# Mutations in a nanobody designed against a YdhG-like protein

The target was a YdhG-like domain-containing protein from Micrococcales, with the sequence: MASTPVTTYVAGLAPPLREVAERLVEILDAGLEGRDGVMWHGHPVWMDGKTPVAGFKAYSAYVTLMLWQGQRIDDATGRLAGSGSAQMASTKIATVDDIGEATISGWLQAVDDLPAA

The starting binder was a nanobody (VHH) of 126 residues: DVQLVESGGGLVQAGGSLRLSCAASGFTFSRYLMYWGRQAPGKGREWVSGINSNGGFTAYASSVKGRFTISRDNAKNTLYLQMNNLKPEDTALYYCVKDKYDIDGNPSDGDDYYYWGQGTQVTVSS

This is the structural model for those sequences.
């Protein structure tokens, strides 16, 4: 569930990125029920205890959605690209129309279904 | 050493007002998002309000929106909470809270996501 620190971060974003981030908060809150959205490394991250699960960071032209286990799931859309660590994947979202709520929800479910590492 | 020193709490009748202050030191205040949190008797901590580093954007819990105003003075390293139309359910220990990370993502020391001050008590009576 998103906290006031997360919503403070989102409120400071310029459109259209603020609208993208607002929608991502809704999607992550719904898909990661029971996990806390916190500020981690200066951007929102949904944590399972101290383990990051999913998060996003706004840049000048897009919001990057990150899945820390994103390389461990099947992504039929091809939208996830490997980034950071060997298991992390991400995608860039410039507008609300780019979001694909059903796709992201499916990714979150797939991550939840992964065996513990 | 990071220090957050809250003041301005007290006993007030319902419908009254208080202004809380938080003197910050030990970090570059103007580079951090800052928050107010509170803990009512017998309840867990809850968020109240947040403000970005330059003060241009704020967020509020729904229970306080329209009654409370967060602000900051970066020249004085001070965070404020103006609380109007206080209700008995606002009775709580109020904390000044610092993000662990600055606006560029650089960490400060500590294991927690947020640094909480010692708190100032607000008691609202009927």

The site had two parts. One lay on and beside a helix near the target's N terminus, from S3 to G12. The other comprised the strand residues V38, M39, W40 and M47 and the loops next to them. The binder's CDR1, CDR2 and framework residue W47 faced the helical part, while CDR3 lay mainly against the strands. Residues are numbered sequentially along each chain, without an antibody numbering scheme.

All structures and binding outcomes described here were computed, and none was measured. Each variant carried one mutation and was compared with the incumbent, the best design up to that point.

## 1. G to D at position 110

The first variant changed G to D at position 110, a CDR3 residue with no sustained contact with the target. It was predicted to bind much worse than the starting design, which remained the incumbent. No reliable pose emerged, and the contacts offered no explanation. Glycine permits backbone angles that other residues disfavor, so the loop may have needed that freedom. The mutation also added a negative charge among the binder's D109, D111 and D112.

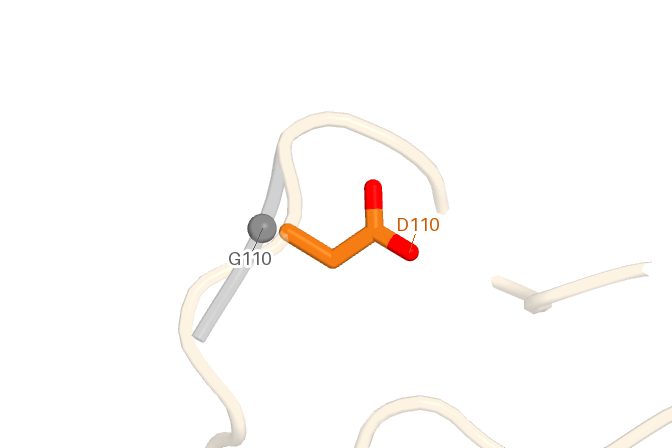
The G to D mutation at position 110, with no target residue near enough to draw; close-ups show the old side chain in gray, the new one in orange and target residues in blue. Only one of the repeated predictions is pictured each time, with dashes for its possible hydrogen bonds; only those that persist from model to model count as bonds in the text.

## 2. D to M at position 111

The neighboring CDR3 aspartate, which only grazed the target's K50, was changed from D to M at position 111. Predicted affinity fell sharply, and the mutation was dropped. The variant could not be placed on the target with confidence. So faint a contact hardly accounted for the loss, and the aspartate may instead have supported the loop's shape in a way that hydrophobic methionine could not.

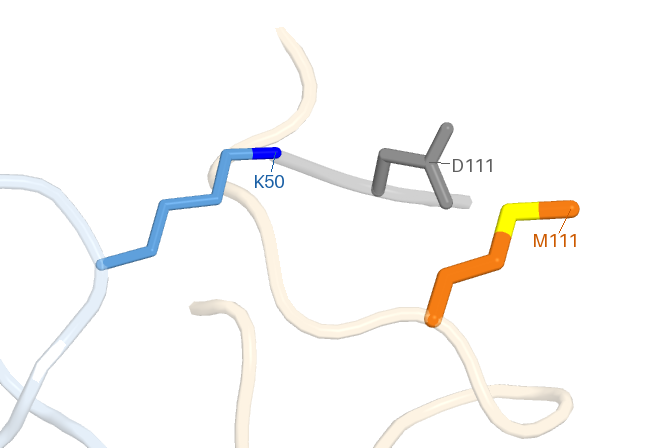
The D to M mutation at position 111, with the target's K50.

## 3. P to R at position 107

Earlier in CDR3, a proline that made no consistent target contact was changed from P to R at position 107. Computed binding went down, though less steeply than in the preceding variants, and the incumbent stood. The binding pose became uncertain. With no contact to lose, the cause was unclear, but exchanging a rigid proline for a long, flexible, charged residue may have loosened the loop.

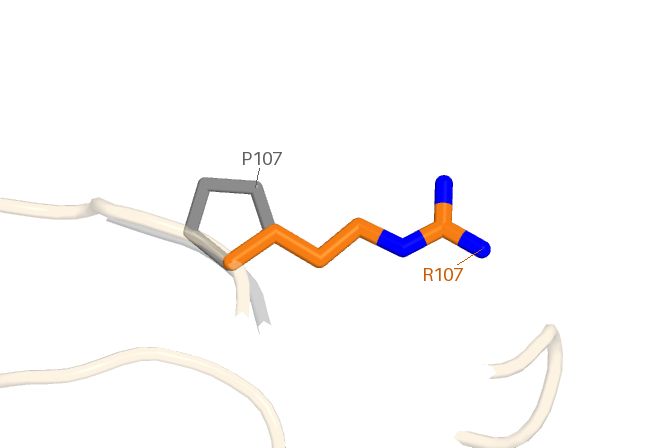
The P to R mutation at position 107, with no target residue near enough to draw.

## 4. Y to E at position 114

This variant changed Y to E at position 114 in CDR3. The tyrosine packed against the target's P5 and V38 and formed a hydrogen bond to the backbone of M39, linking the two parts of the site. The variant was predicted to bind far worse and was set aside. It yielded no dependable pose. Glutamate can accept hydrogen bonds, but it probably made a poor substitute for an aromatic ring beside nonpolar proline and valine, where its charge would be costly to bury.

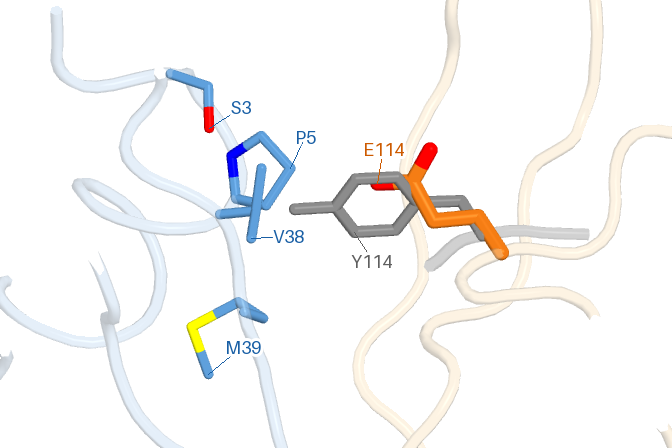
The Y to E mutation at position 114, with the target's S3, P5, V38 and M39.

## 5. Y to S at position 114

The same tyrosine, with its contacts to the target's P5, V38 and M39, was next changed from Y to S at position 114. A large fall in predicted affinity left the incumbent in place. Again no convincing complex formed. Serine is uncharged and keeps a hydroxyl group, so charge alone could not explain both results at this position. The likelier common cause was loss of the ring's reach and packing surface.

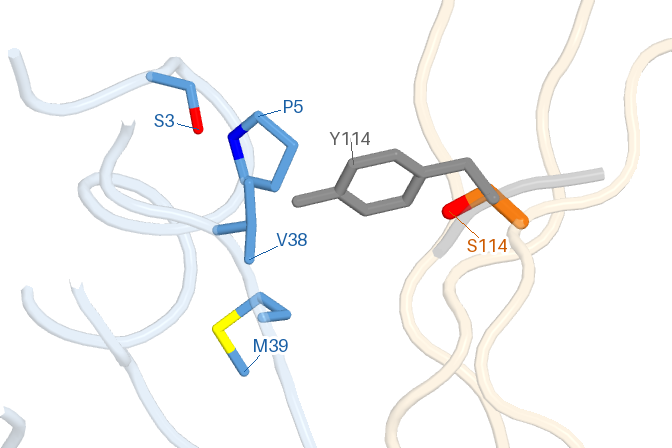
The Y to S mutation at position 114, with the target's S3, P5, V38 and M39.

## 6. L to D at position 33

In CDR1, the mutation L to D at position 33 replaced a leucine that rested against T8 and Y9 of the target helix. Computed binding dropped steeply, and leucine was retained. The model gave no trustworthy pose. Aspartate is shorter than leucine and strongly favors water, so it probably suited neither the threonine's methyl group nor the tyrosine's ring.

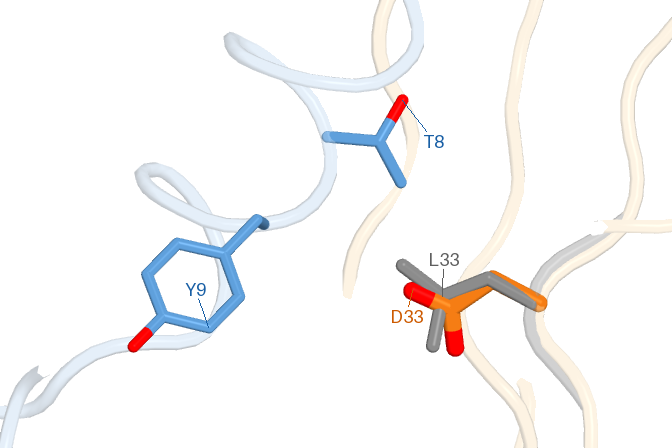
The L to D mutation at position 33, with the target's T8 and Y9.

## 7. F to S at position 57

In CDR2, the mutation F to S at position 57 replaced a phenylalanine that lay against A11 and G12 of the target helix. This variant was predicted to bind better and became the incumbent. The serine gave up the G12 contact, but still packed against A11 and formed a hydrogen bond to its backbone. Alanine and glycine offer little surface to a large ring and leave the main chain accessible, which may explain why a small polar side chain fitted better.

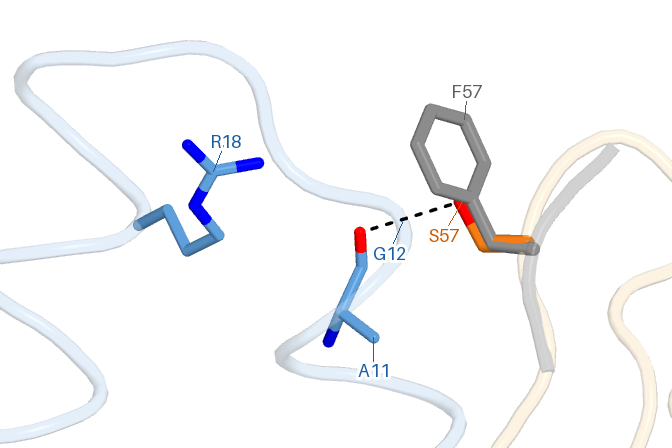
The F to S mutation at position 57, with the target's A11, G12 and R18.

## 8. D to M at position 111

The mutation D to M at position 111 was now applied to the binder carrying S57, in which the aspartate had no persistent target contact. Predicted affinity fell far below that of the incumbent, which was kept. No pose could be assigned reliably. Because the aspartate mattered even without its contact to the target's K50, a role within CDR3 seemed more plausible than a direct charge pairing.

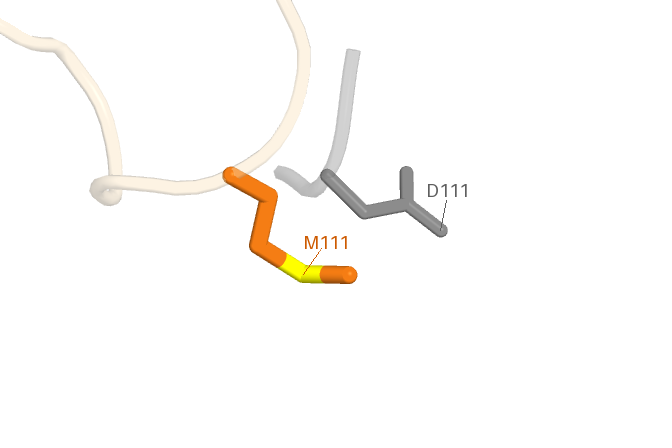
The D to M mutation at position 111, with no target residue near enough to draw.

## 9. G to D at position 110

The S57 binder also received G to D at position 110, where the glycine still made no regular contact with the target. Computed binding went down substantially, so the mutation was not carried forward. The pose was again unresolved. If aspartate distorted CDR3, the gain in CDR2 was apparently unable to compensate.

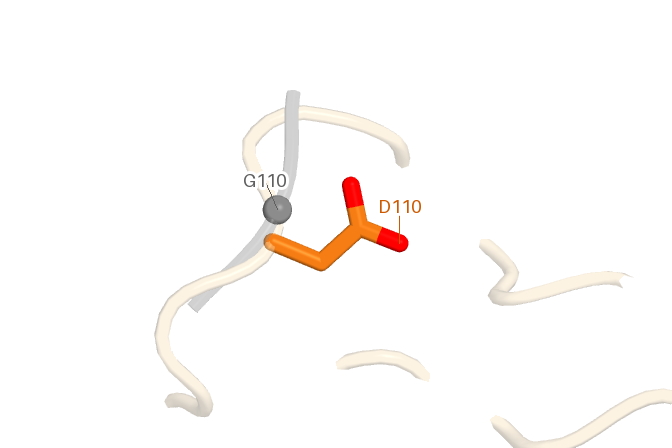
The G to D mutation at position 110, with no target residue near enough to draw.

## 10. N to I at position 52

The mutation N to I at position 52 replaced a CDR2 asparagine that only brushed the target's T8 and G12. Predicted affinity rose, and the variant, carrying both I52 and S57, became the incumbent. The isoleucine packed against both target residues, turning marginal contacts into firm ones. Its branched, nonpolar side chain probably complemented the threonine's methyl group and filled the space over the glycine, without the cost of stripping water from an amide.

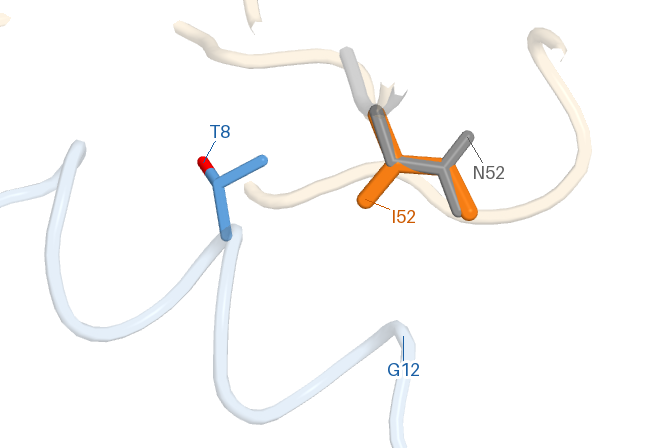
The N to I mutation at position 52, with the target's T8 and G12.

## 11. S to M at position 57

This variant changed S to M at position 57, where the serine touched the target's A11 and hydrogen-bonded to its backbone. It was predicted to bind much worse, and serine stayed. Methionine packed against A11 and G12, as phenylalanine had, and the hydrogen bond disappeared. Both large nonpolar residues thus fared worse than serine, suggesting that the backbone bond, a smaller size or both mattered more than additional packing.

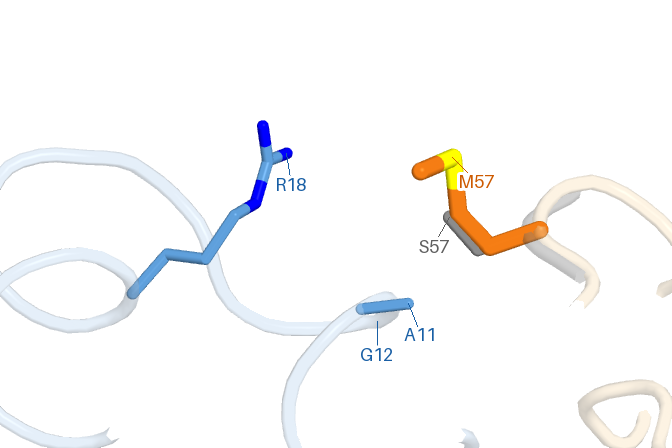
The S to M mutation at position 57, with the target's A11, G12 and R18.

## 12. G to D at position 110

With I52 and S57 in place, G to D at position 110 again replaced a glycine that lacked any stable target contact. Computed binding fell heavily, and the incumbent was unchanged. This time a pose was obtained. The aspartate did not engage the target either, but the binder's A59 lost its packing against the target's T7. That distant loss suggested that a change in CDR3 could shift the seating of the whole binder.

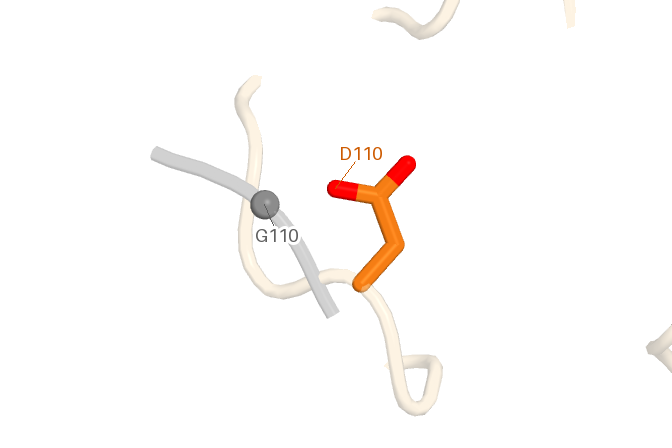
The G to D mutation at position 110, with no target residue near enough to draw.

## 13. D to M at position 111

The same incumbent was given D to M at position 111, where the aspartate made no lasting contact with the target. The variant was predicted to bind far worse and was discarded. Methionine found no steady partner on the target, while the binder's nearby Y113 lost its packing against the target's M47. This supported the inference that D111 helped hold the contacting part of CDR3 in position.

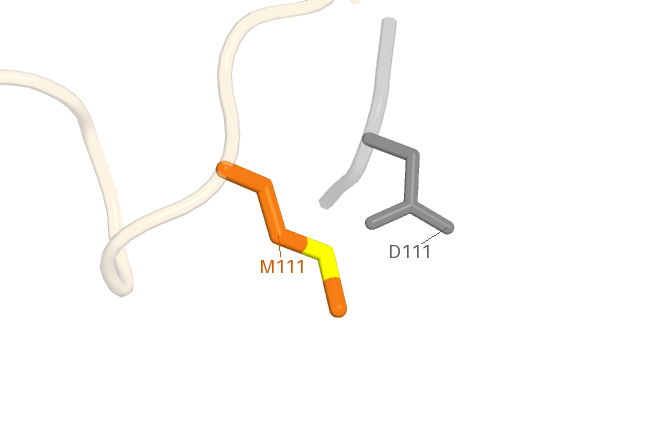
The D to M mutation at position 111, with no target residue near enough to draw.

## 14. Y to D at position 113

The mutation Y to D at position 113 replaced a CDR3 tyrosine that nestled against the target's V38, W40 and M47 and hydrogen-bonded to the backbone of G49. Predicted affinity fell markedly, and tyrosine was kept. The variant had no well-defined pose. A short, charged aspartate could probably neither cover this hydrophobic patch nor reproduce the tyrosine's hydrogen bond.

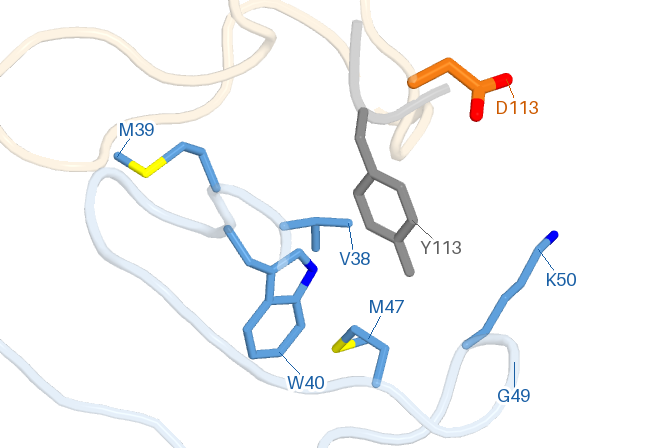
The Y to D mutation at position 113, with the target's V38, M39, W40, M47, G49 and K50.

## 15. Y to W at position 35

In CDR1, Y to W at position 35 enlarged an aromatic residue that, in the incumbent, packed against the target's P5 and T8. Computed binding went down by a wide margin, and the incumbent held. No credible placement on the target was found. Since tryptophan is also aromatic, the likely problem was shape, with its fused rings too bulky for the space against the helix.

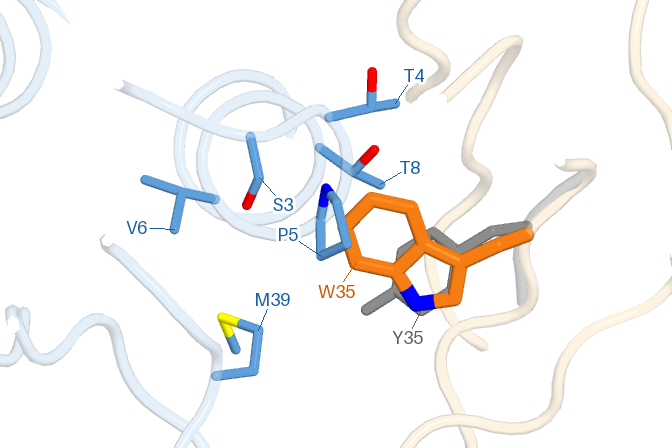
The Y to W mutation at position 35, with the target's S3, T4, P5, V6, T8 and M39.

## 16. Y to V at position 101

This variant changed Y to V at position 101, a CDR3 residue whose ring lay against the target's W40 and H41. It was predicted to bind much worse and was not retained. Its position on the target remained uncertain. Valine is hydrophobic, but it was probably too short to match the broad, flat surface that tyrosine presented to these aromatic side chains.

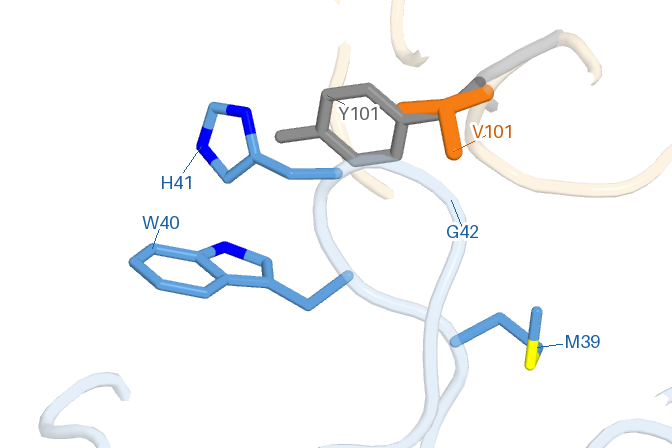
The Y to V mutation at position 101, with the target's M39, W40, H41 and G42.

## 17. I to M at position 51

In CDR2, I to M at position 51 replaced an isoleucine in only glancing contact with the target's T8. Predicted affinity fell sharply, and the incumbent was kept. Methionine touched T8 just as lightly, so the contacts did not explain the result. This position usually points into the nanobody's core, and the mutation may have disturbed the support for CDR2.

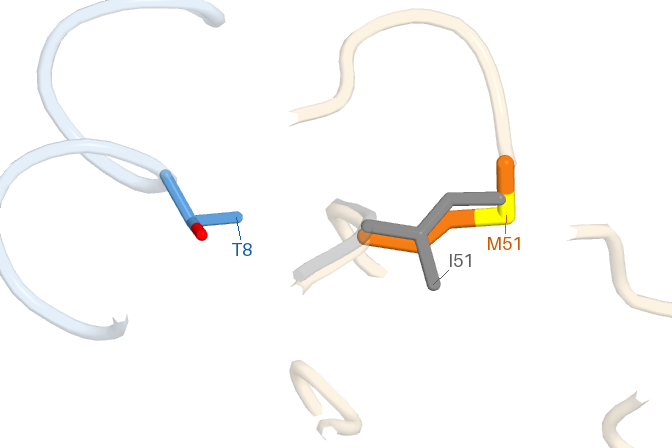
The I to M mutation at position 51, with the target's T8.

## The final design and the demands of the site

The best design was variant 10, which combined F to S at position 57 with N to I at position 52: DVQLVESGGGLVQAGGSLRLSCAASGFTFSRYLMYWGRQAPGKGREWVSGIISNGGSTAYASSVKGRFTISRDNAKNTLYLQMNNLKPEDTALYYCVKDKYDIDGNPSDGDDYYYWGQGTQVTVSS

It was predicted to bind far better than the starting design, although its modelled interface was only moderately confident.

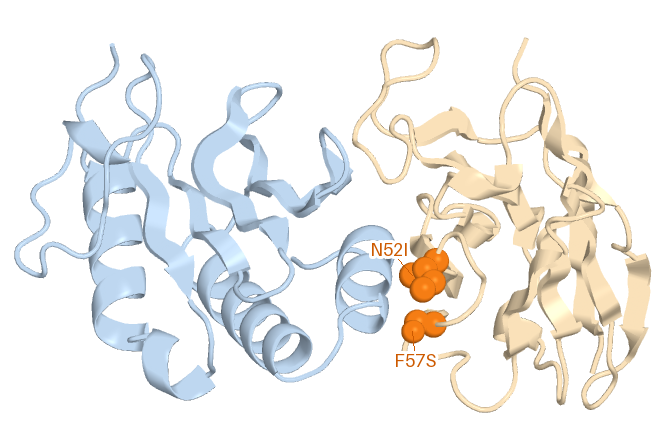
The whole final complex, with the target in pale blue, the binder in pale orange and the side chains that differ from the start as orange spheres.

Along the target helix, the predictions favored closely fitting side chains. These were a nonpolar leucine at binder position 33 against T8 and Y9, tyrosine rather than tryptophan at 35 against P5 and T8, and a branched hydrophobic residue at 52 over T8 and G12. Position 57 favored a small polar residue able to bond to the backbone of the target's A11. The binder's W47 and A59 also contacted this region, and its D99 packed against the target's M39, but none of these was varied.

On the strand side, the predictions favored tyrosines at binder positions 101, 113 and 114. Their rings covered the hydrophobic surface around the target's V38, W40 and M47, and the latter two also bonded to the target backbone at G49 and M39, respectively.

The predictions argued against shrinking these tyrosines, placing acidic residues on the nonpolar patches, or adding bulk at binder positions 35 and 57. They also favored keeping the binder's I51, P107, G110 and D111, which had little or no contact with the target but may have shaped the loops that carried the interface.